# A helical minibinder against a Myxococcota glyoxalase-family protein

The target is a glyoxalase/fosfomycin resistance/dioxygenase domain-containing protein from Myxococcota, or possibly one domain of it.

Target sequence: MELCLLPVLDPRGAAPFYEQLGFVVVAADDEEVVMERPGLQLVLEKTDALEPDDGKPRLTLRVSLDVLDRVWKRDERDEPTLPGPTLSPEGAFEYRARDPSGNRVRITAPLPEPEGAA

Starting binder, 66 residues: MTFEELEEEFFREFYELLADFLRSIEKAGGDSAAQQRATLRFFRRLVRLIKKYDKRFEKLEEELQQ

Folding the sequences together gives this model.
Amino acid sequence: MELCLLPVLDPRGAAPFYEQLGFVVVAADDEEVVMERPGLQLVLEKTDALEPDDGKPRLTLRVSLDVLDRVWKRDERDEPTLPGPTLSPEGAFEYRARDPSGNRVRITAPLPEPEGAA
Amino acid sequence: MTFEELEEEFFREFYELLADFLRSIEKAGGDSAAQQRATLRFFRRLVRLIKKYDKRFEKLEEELQQ
Repeated sequence: MELCLLPVLDPRGAAPFYEQLGFVVVAADDEEVVMERPGLQLVLEKTDALEPDDGKPRLTLRVSLDVLDRVWKRDERDEPTLPGPTLSPEGAFEYRARDPSGNRVRITAPLPEPEGAA
Repeated sequence: MTFEELEEEFFREFYELLADFLRSIEKAGGDSAAQQRATLRFFRRLVRLIKKYDKRFEKLEEELQQ
């Protein structure tokens, strides 16, 4: 189980963003929300200081194509000029999202693959 | 129709979308805007294809359970 600590302005307010990405809340109070998905625990920690400063994603997640589409469509509705998904050389769609606090979250979704090569 | 036959139909359509995408990328050359337009078109068509087949798989499952 990996652990990611992520500063956010409002832990409870940020939780819905991560729920759509497959996380489930396992503990919550006013200072932090602990969420889990397979192989990863995410701790949203309250902070008053929100200055993203290096341009790198704070979190990279593999999701389904449907989840990636929903996240992008939500963002496009609010800002139609945002860059959309790109395709990596490895054959996965990639989308760079922002959580409610402005943290960079990189979301990937693989192309369909036949099971057992058929 | 079997689940295997339906899956084969899905991948035939998917590979057609992929082939169209690759031709569009080749035609775009190094033009980043054209490449991104091709990528978004492929993305939207693939999402639509997956939703189409999700419904077809549901229907086939229901038919086999009666």

The site on the target combines a helical face (Leu65, Asp66, Leu68, Asp69, Trp72), strand residues (Thr86, Leu87, Phe93) and loops at Gly84–Pro85 and Leu111–Glu115. The binder's helix 1 mainly meets the latter loop, while helix 2 crosses the helical face and the strands.

All structures and binding outcomes here are computed, and none has been measured. Each mutant of the binder is compared with the parent sequence, meaning the best design up to that point.

## The target's helical face and strands

The first mutant, Tyr15Ile/Phe43Arg, is predicted to bind far more weakly than the starting binder. Binder Tyr15 only grazes target Pro114, but binder Phe43 sits in a pocket formed by target Leu65, Leu68, Asp69, Trp72, Pro85 and Phe93. The mutant cannot be placed reliably, so its contacts are unknown. Burying a charge in this largely nonpolar pocket is the likely cost, even with an aspartate nearby.

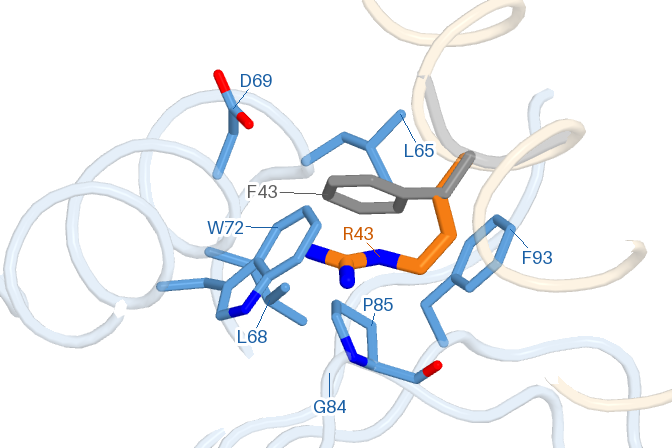
Phe43Arg laid onto the parent's pose near target Leu65, Asp69, Trp72 and Phe93, with the old side chain gray, the new one orange and target residues blue. These views use one predicted model apiece and draw its polar contacts as dashes; the discussion ignores those that don't recur across predictions.

Thr39Phe/Phe43Tyr is predicted to bind worse. On helix 2, Thr39 touches only target Thr86, whereas Phe39 also reaches Pro85, Leu87 and Phe93. Binder Tyr43 keeps the pocket contacts and hydrogen-bonds to target Asp69. Nearby, binder Leu46 gains target Phe93 and binder Leu40 loses target Gly84. The richer contacts do not explain the result, though crowding or the cost of burying a hydroxyl might.

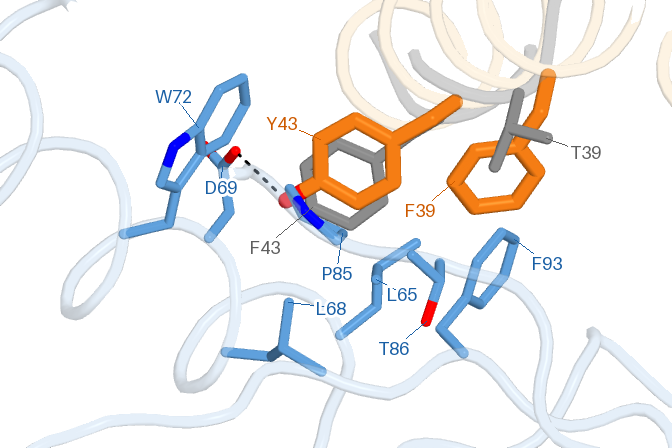
Phe43Tyr and Thr39Phe with target Asp69, Trp72, Pro85, Thr86 and Phe93.

## The loop around target Pro112

With Phe11Tyr/Gln36Gly, the modelled interaction gets weaker. Phe11, on helix 1, lies along target Pro112, Glu113 and Pro114; tyrosine adds a hydrogen bond to the Glu113 backbone but gives up Pro114. On helix 2, Gly36 loses the glutamine's hydrogen bond to the backbone of target Pro85, and glycine also tends to destabilize helices. Either edit could be responsible.

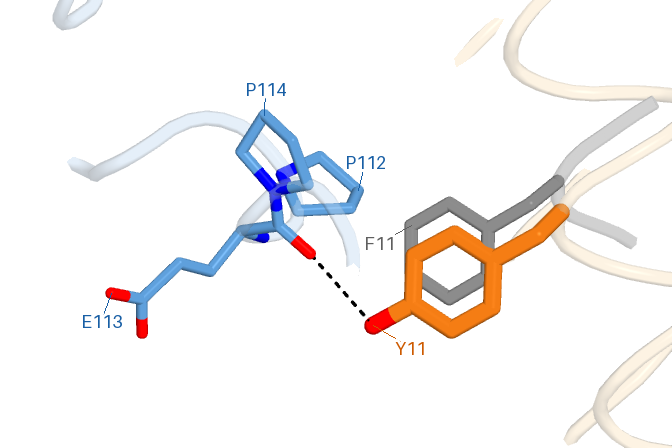
Phe11Tyr beside target Pro112, Glu113 and Pro114.

Phe10Tyr/Phe42Ile is strongly disfavored by the calculation. Binder Phe10 rests against target Pro112, which Tyr10 only skims, and binder Ile42 keeps target Phe93 but loses Leu111. The unedited binder Phe11 also comes away from target Pro112 and Glu113. The hold on this loop seems to loosen, despite new contacts from binder Tyr15 to target Pro114 and from binder Leu46 to target Phe93.

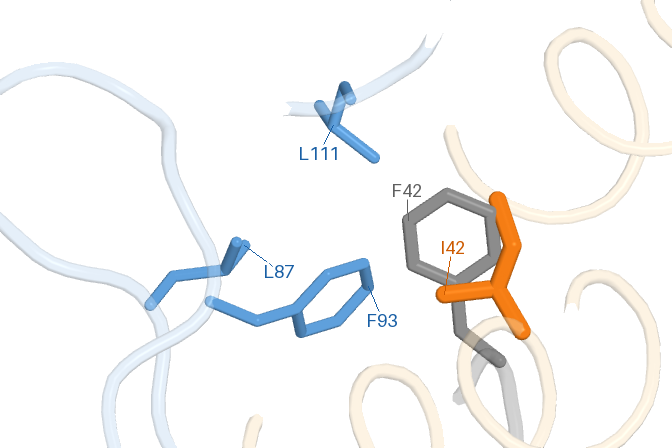
Phe42Ile with target Leu87, Phe93 and Leu111.

## Helix 2 opposite target Trp72 and Phe93

Gln36His/Arg44Ile is predicted to bind much worse. In the parent sequence, Gln36 hydrogen-bonds to the backbone of target Pro85, and binder Arg44 brushes target Trp72. No trustworthy complex emerges for the mutant. Histidine may be unable to reproduce the glutamine's bond, and β-branched isoleucine may suit the helix less well than arginine.

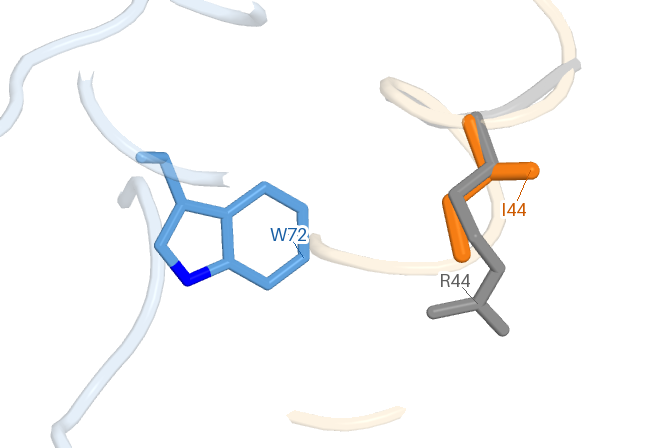
Arg44Ile superimposed on the parent's pose, next to target Trp72.

For Phe21Val/Phe43His, the modelled interaction gets far weaker. Binder Phe21, on helix 1, normally covers target Leu87, which valine may be too short to reach. Histidine offers a smaller, more polar ring for the pocket that binder Phe43 fills. Both edits plausibly reduce hydrophobic burial, although the mutant's position is too uncertain to show it.

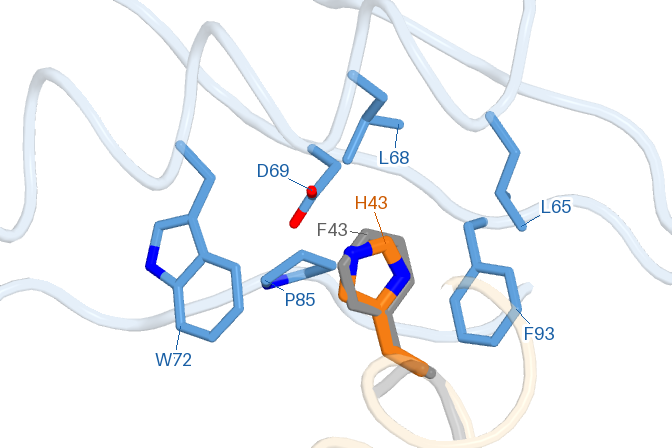
Phe43His laid onto the parent's pose among target Leu65, Leu68, Trp72 and Phe93.

Thr39Val/Phe42Leu is predicted to bind more tightly. Valine keeps threonine's shape while replacing its hydroxyl with a methyl, and binder position 39 now touches target Leu87 and Phe93 as well as Thr86. Binder Leu42 retains target Phe93 and gives up Leu111. A better nonpolar fit against the strands is a reasonable explanation, though neither edit is tested alone. Both are carried into the parent sequence.

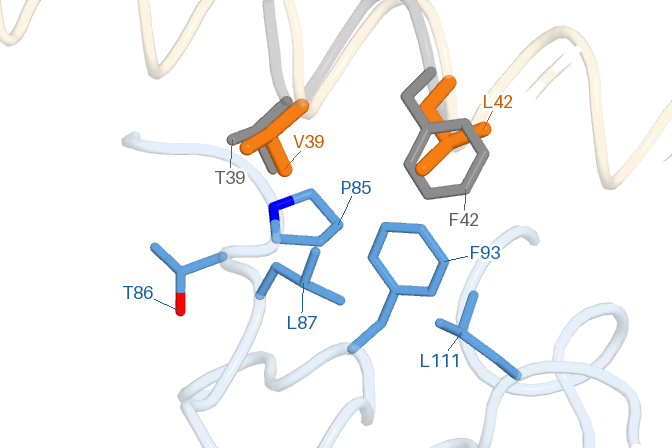
Thr39Val and Phe42Leu with target Thr86, Leu87, Phe93 and Leu111.

Ile25Met/Leu46Ala is predicted to bind far more weakly than this new parent sequence. Position 25, on helix 1, makes no lasting target contact with either side chain. Binder Leu46 bridges target Leu65 and Pro112, whereas alanine scarcely reaches Leu65, and binder Val39 also loses target Phe93. The truncation probably leaves a gap between the target's helix and loop.

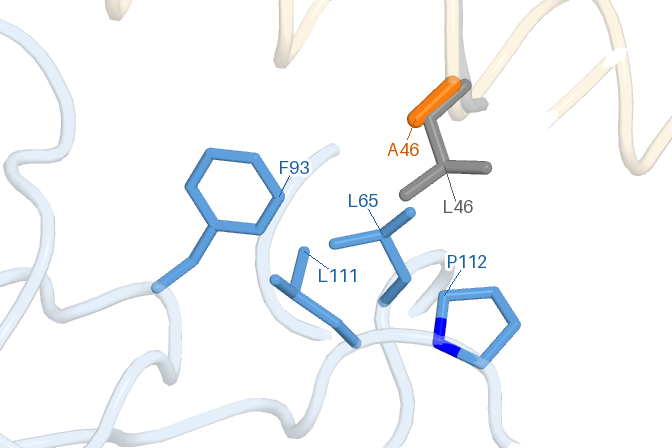
Leu46Ala with target Leu65, Phe93, Leu111 and Pro112.

Leu40Ile/Arg44Lys is favored by the calculation. Binder Ile40 keeps the leucine's contacts with target Trp72 and Gly84 and adds Pro85. In the current parent sequence, Arg44 lies against target Trp72 and forms a salt bridge with target Glu76, but also sits near the like-charged target Lys73. Binder Lys44 keeps only the tryptophan contact. Snugger packing, less repulsion or both may outweigh the lost salt bridge, and the two edits join the parent sequence.

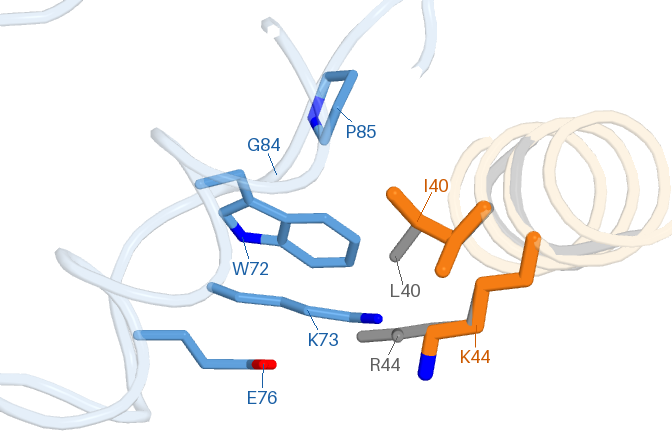
Leu40Ile and Arg44Lys with target Trp72, Lys73, Glu76, Gly84 and Pro85.

## Between target Leu65, Phe93 and Pro112

Leu46Ala/Lys55Arg is predicted to bind worse. Binder Ala46 again loses target Pro112 and keeps only a glancing contact with Leu65. Position 55, farther along helix 2, has no persistent partner on the target as lysine or arginine. Suspicion therefore falls once more on the missing leucine.

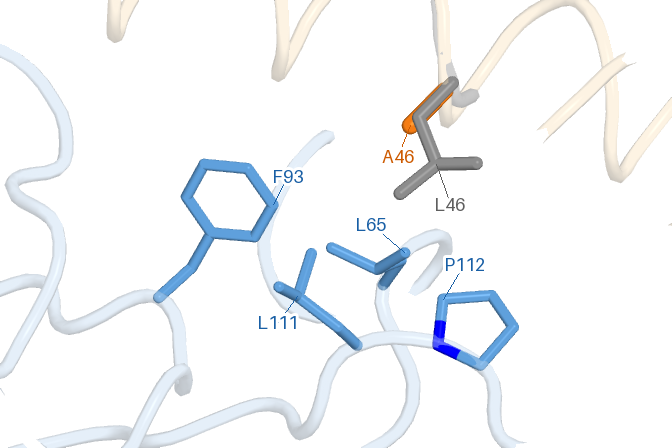
Leu46Ala shown against target Leu65, Phe93, Leu111 and Pro112.

With Phe10Leu/Val39Trp, the modelled interaction becomes much weaker. Leu10 removes a binder ring from beside target Pro112, and Trp39 puts a very large side chain where valine fits against target Thr86, Leu87 and Phe93. Crowding would agree with the earlier Phe39 mutant, but without a dependable binding mode it remains a guess.

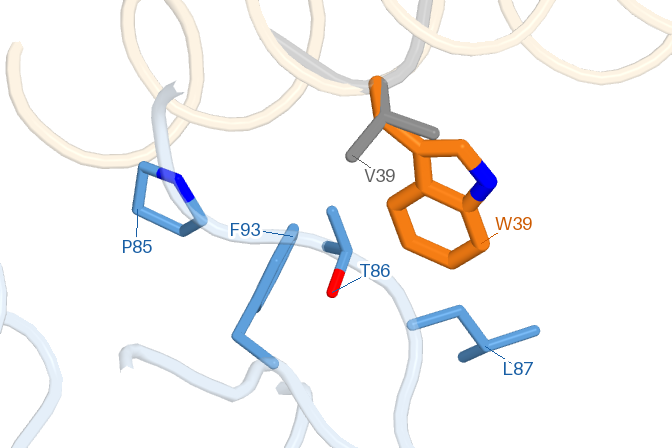
Val39Trp with target Pro85, Thr86, Leu87 and Phe93.

The calculation strongly disfavors Phe11Tyr/Leu46Trp. Binder Trp46 keeps target Leu65 and Pro112 and adds Phe93 and Leu111, while binder Val47 gains target Leu65. On helix 1, however, Tyr11 retains only a faint contact with target Glu113, and binder Phe14 loses its contact with target Leu111. The indole may wedge helix 1 off the loop, or the tyrosine, already seen in a disfavored mutant, may itself fit poorly.

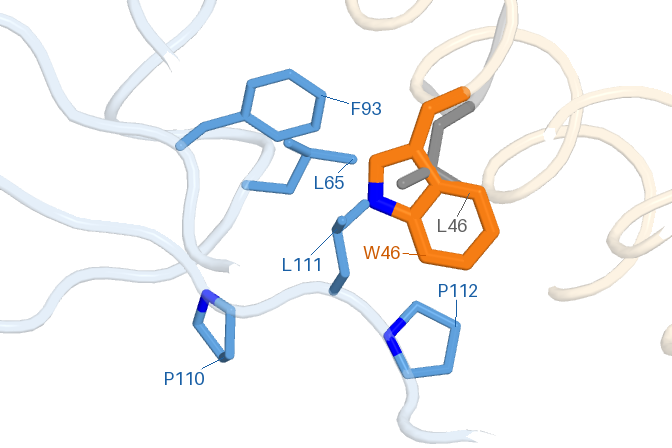
Leu46Trp among target Leu65, Phe93, Pro110, Leu111 and Pro112.

## Along helix 2 and the edges of the interface

Val39Leu/Val47Phe is predicted to bind far worse. Binder Val39 faces the target's strands, and binder Val47 sits against target Asp69. Both edits add bulk to the contact face of helix 2, which may keep it from seating. The mutant's placement is too uncertain to locate any clash.

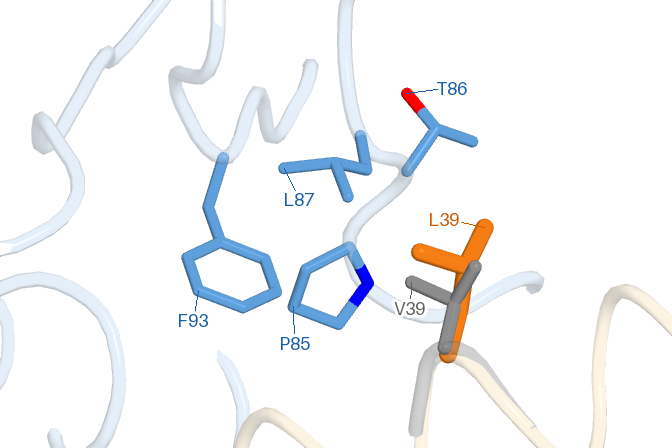
Val39Leu overlaid on the parent's pose with target Pro85, Thr86, Leu87 and Phe93.

Lys44Leu/Leu46Gln is predicted to bind much more weakly. Binder Lys44 lies against target Trp72, and leucine has neither its reach nor its charge. Binder Gln46 would put a polar amide between the nonpolar target Leu65 and Pro112. That mismatch is a plausible cause, though there is no reliable complex to check it against.

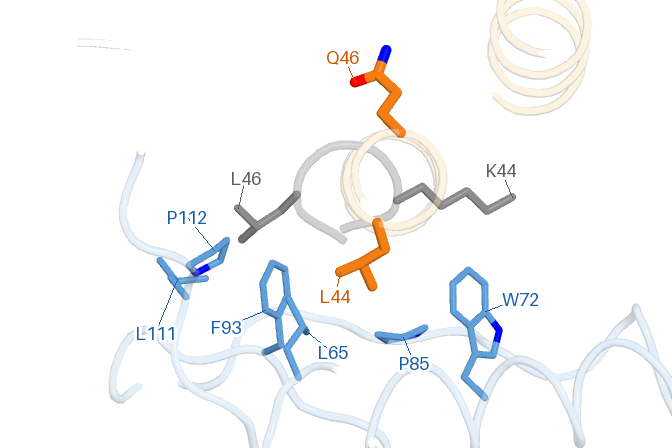
Lys44Leu and Leu46Gln with target Leu65, Trp72, Phe93 and Pro112.

Phe43Met/Lys51Tyr is heavily disfavored by the calculation. Methionine is hydrophobic but lacks the rigid, flat ring that binder Phe43 sets among target Trp72, Pro85 and Phe93. Tyrosine cannot replace the salt bridge from binder Lys51 to target Asp66. Both losses could matter, and the mutant finds no well-defined position on the target.

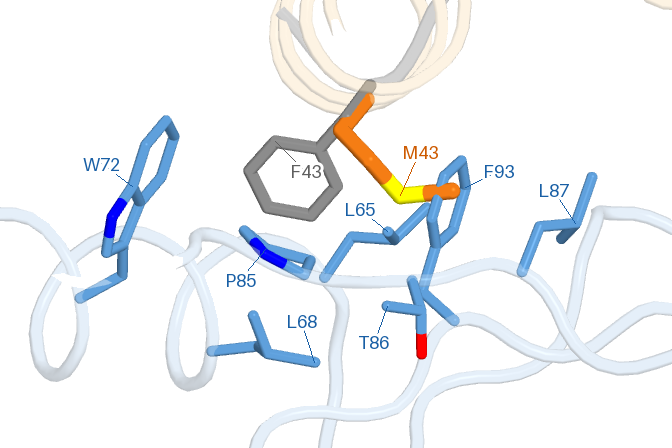
Phe43Met laid onto the parent's pose near target Leu65, Leu68, Trp72, Pro85 and Phe93.

Ile25Met/Lys55Arg is predicted to bind about as well as the parent sequence, which is kept. Neither binder position engages the target consistently, before or after. Each of these edits earlier accompanied Leu46Ala, so their neutrality together strengthens the inference that the alanine caused those losses.

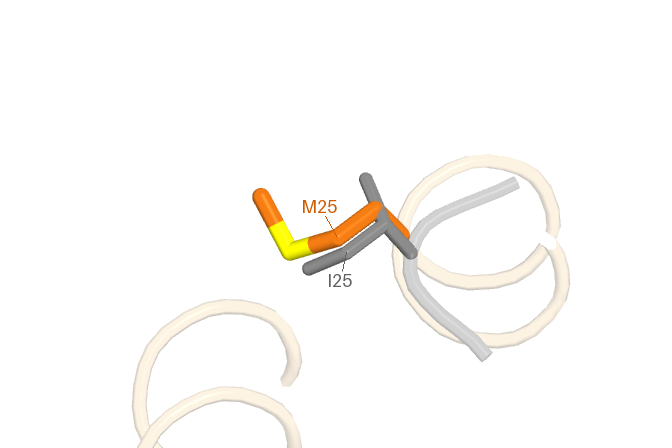
Ile25Met, with no target residue near enough to be drawn.

For Phe11Ser/Phe43Val, the modelled interaction gets far weaker. The binder loses one ring from the target's Pro112–Pro114 stretch and another from the pocket beside target Trp72. Serine and valine are probably too small to cover these surfaces, although the mutant cannot be positioned with confidence.

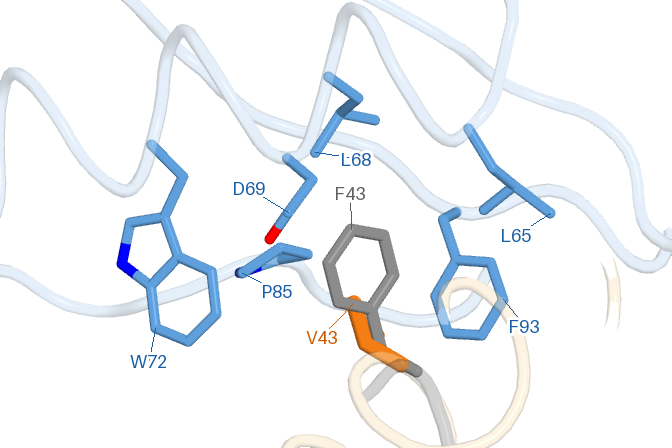
Phe43Val superimposed on the parent's pose among target Leu65, Leu68, Trp72 and Phe93.

## The whole interface

The best design overall is Thr39Val/Leu40Ile/Phe42Leu/Arg44Lys. It is predicted to bind better than the starting binder, and its interface is modelled with confidence.

Final sequence: MTFEELEEEFFREFYELLADFLRSIEKAGGDSAAQQRAVIRLFKRLVRLIKKYDKRFEKLEEELQQ

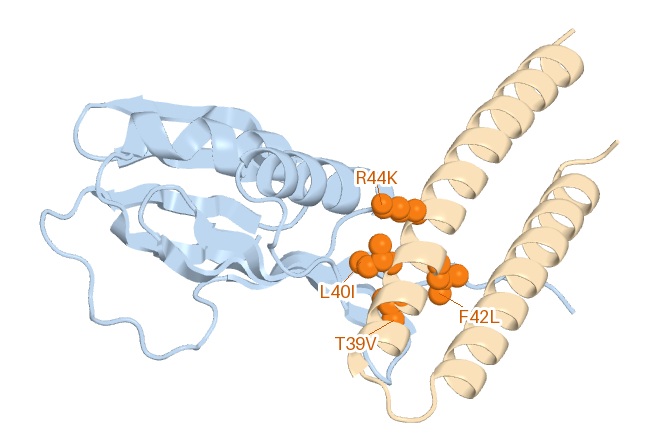
The final complex, with the target pale blue, the binder pale orange and the side chains that differ from the start as orange spheres.

The predictions favor a closely fitted hydrophobic face on helix 2. At its centre, binder Phe43 fills the pocket between the target's helix and strands, and binder Leu46 spans target Leu65 and Pro112. Every mutant replacing either is disfavored, always alongside a second edit, which suggests a plain aromatic ring at 43 and a medium-sized aliphatic side chain at 46.

Around them, the calculation favors modest nonpolar side chains on the binder: Val39, Ile40 and Leu42, with Val47 and the untested Ile50 retained from the start. Binder Lys44 lies against target Trp72. The polar links come from binder Gln36 to the backbone of target Pro85 and from binder Lys51 to target Asp66. On helix 1, the favored design keeps Phe10, Phe11 and the untested Phe14 against the target's proline-rich loop, and Phe21 over target Leu87. Binder positions 25 and 55 appear to tolerate conservative changes.

The predictions argue against polar or much smaller side chains at binder positions 43 and 46, extra bulk at 39, 46 and 47, and tyrosine in place of the phenylalanines at 10, 11 and 43. Added contacts or hydrogen bonds do not by themselves improve predicted binding here. The modelled gains come from conservative adjustments around an intact hydrophobic core.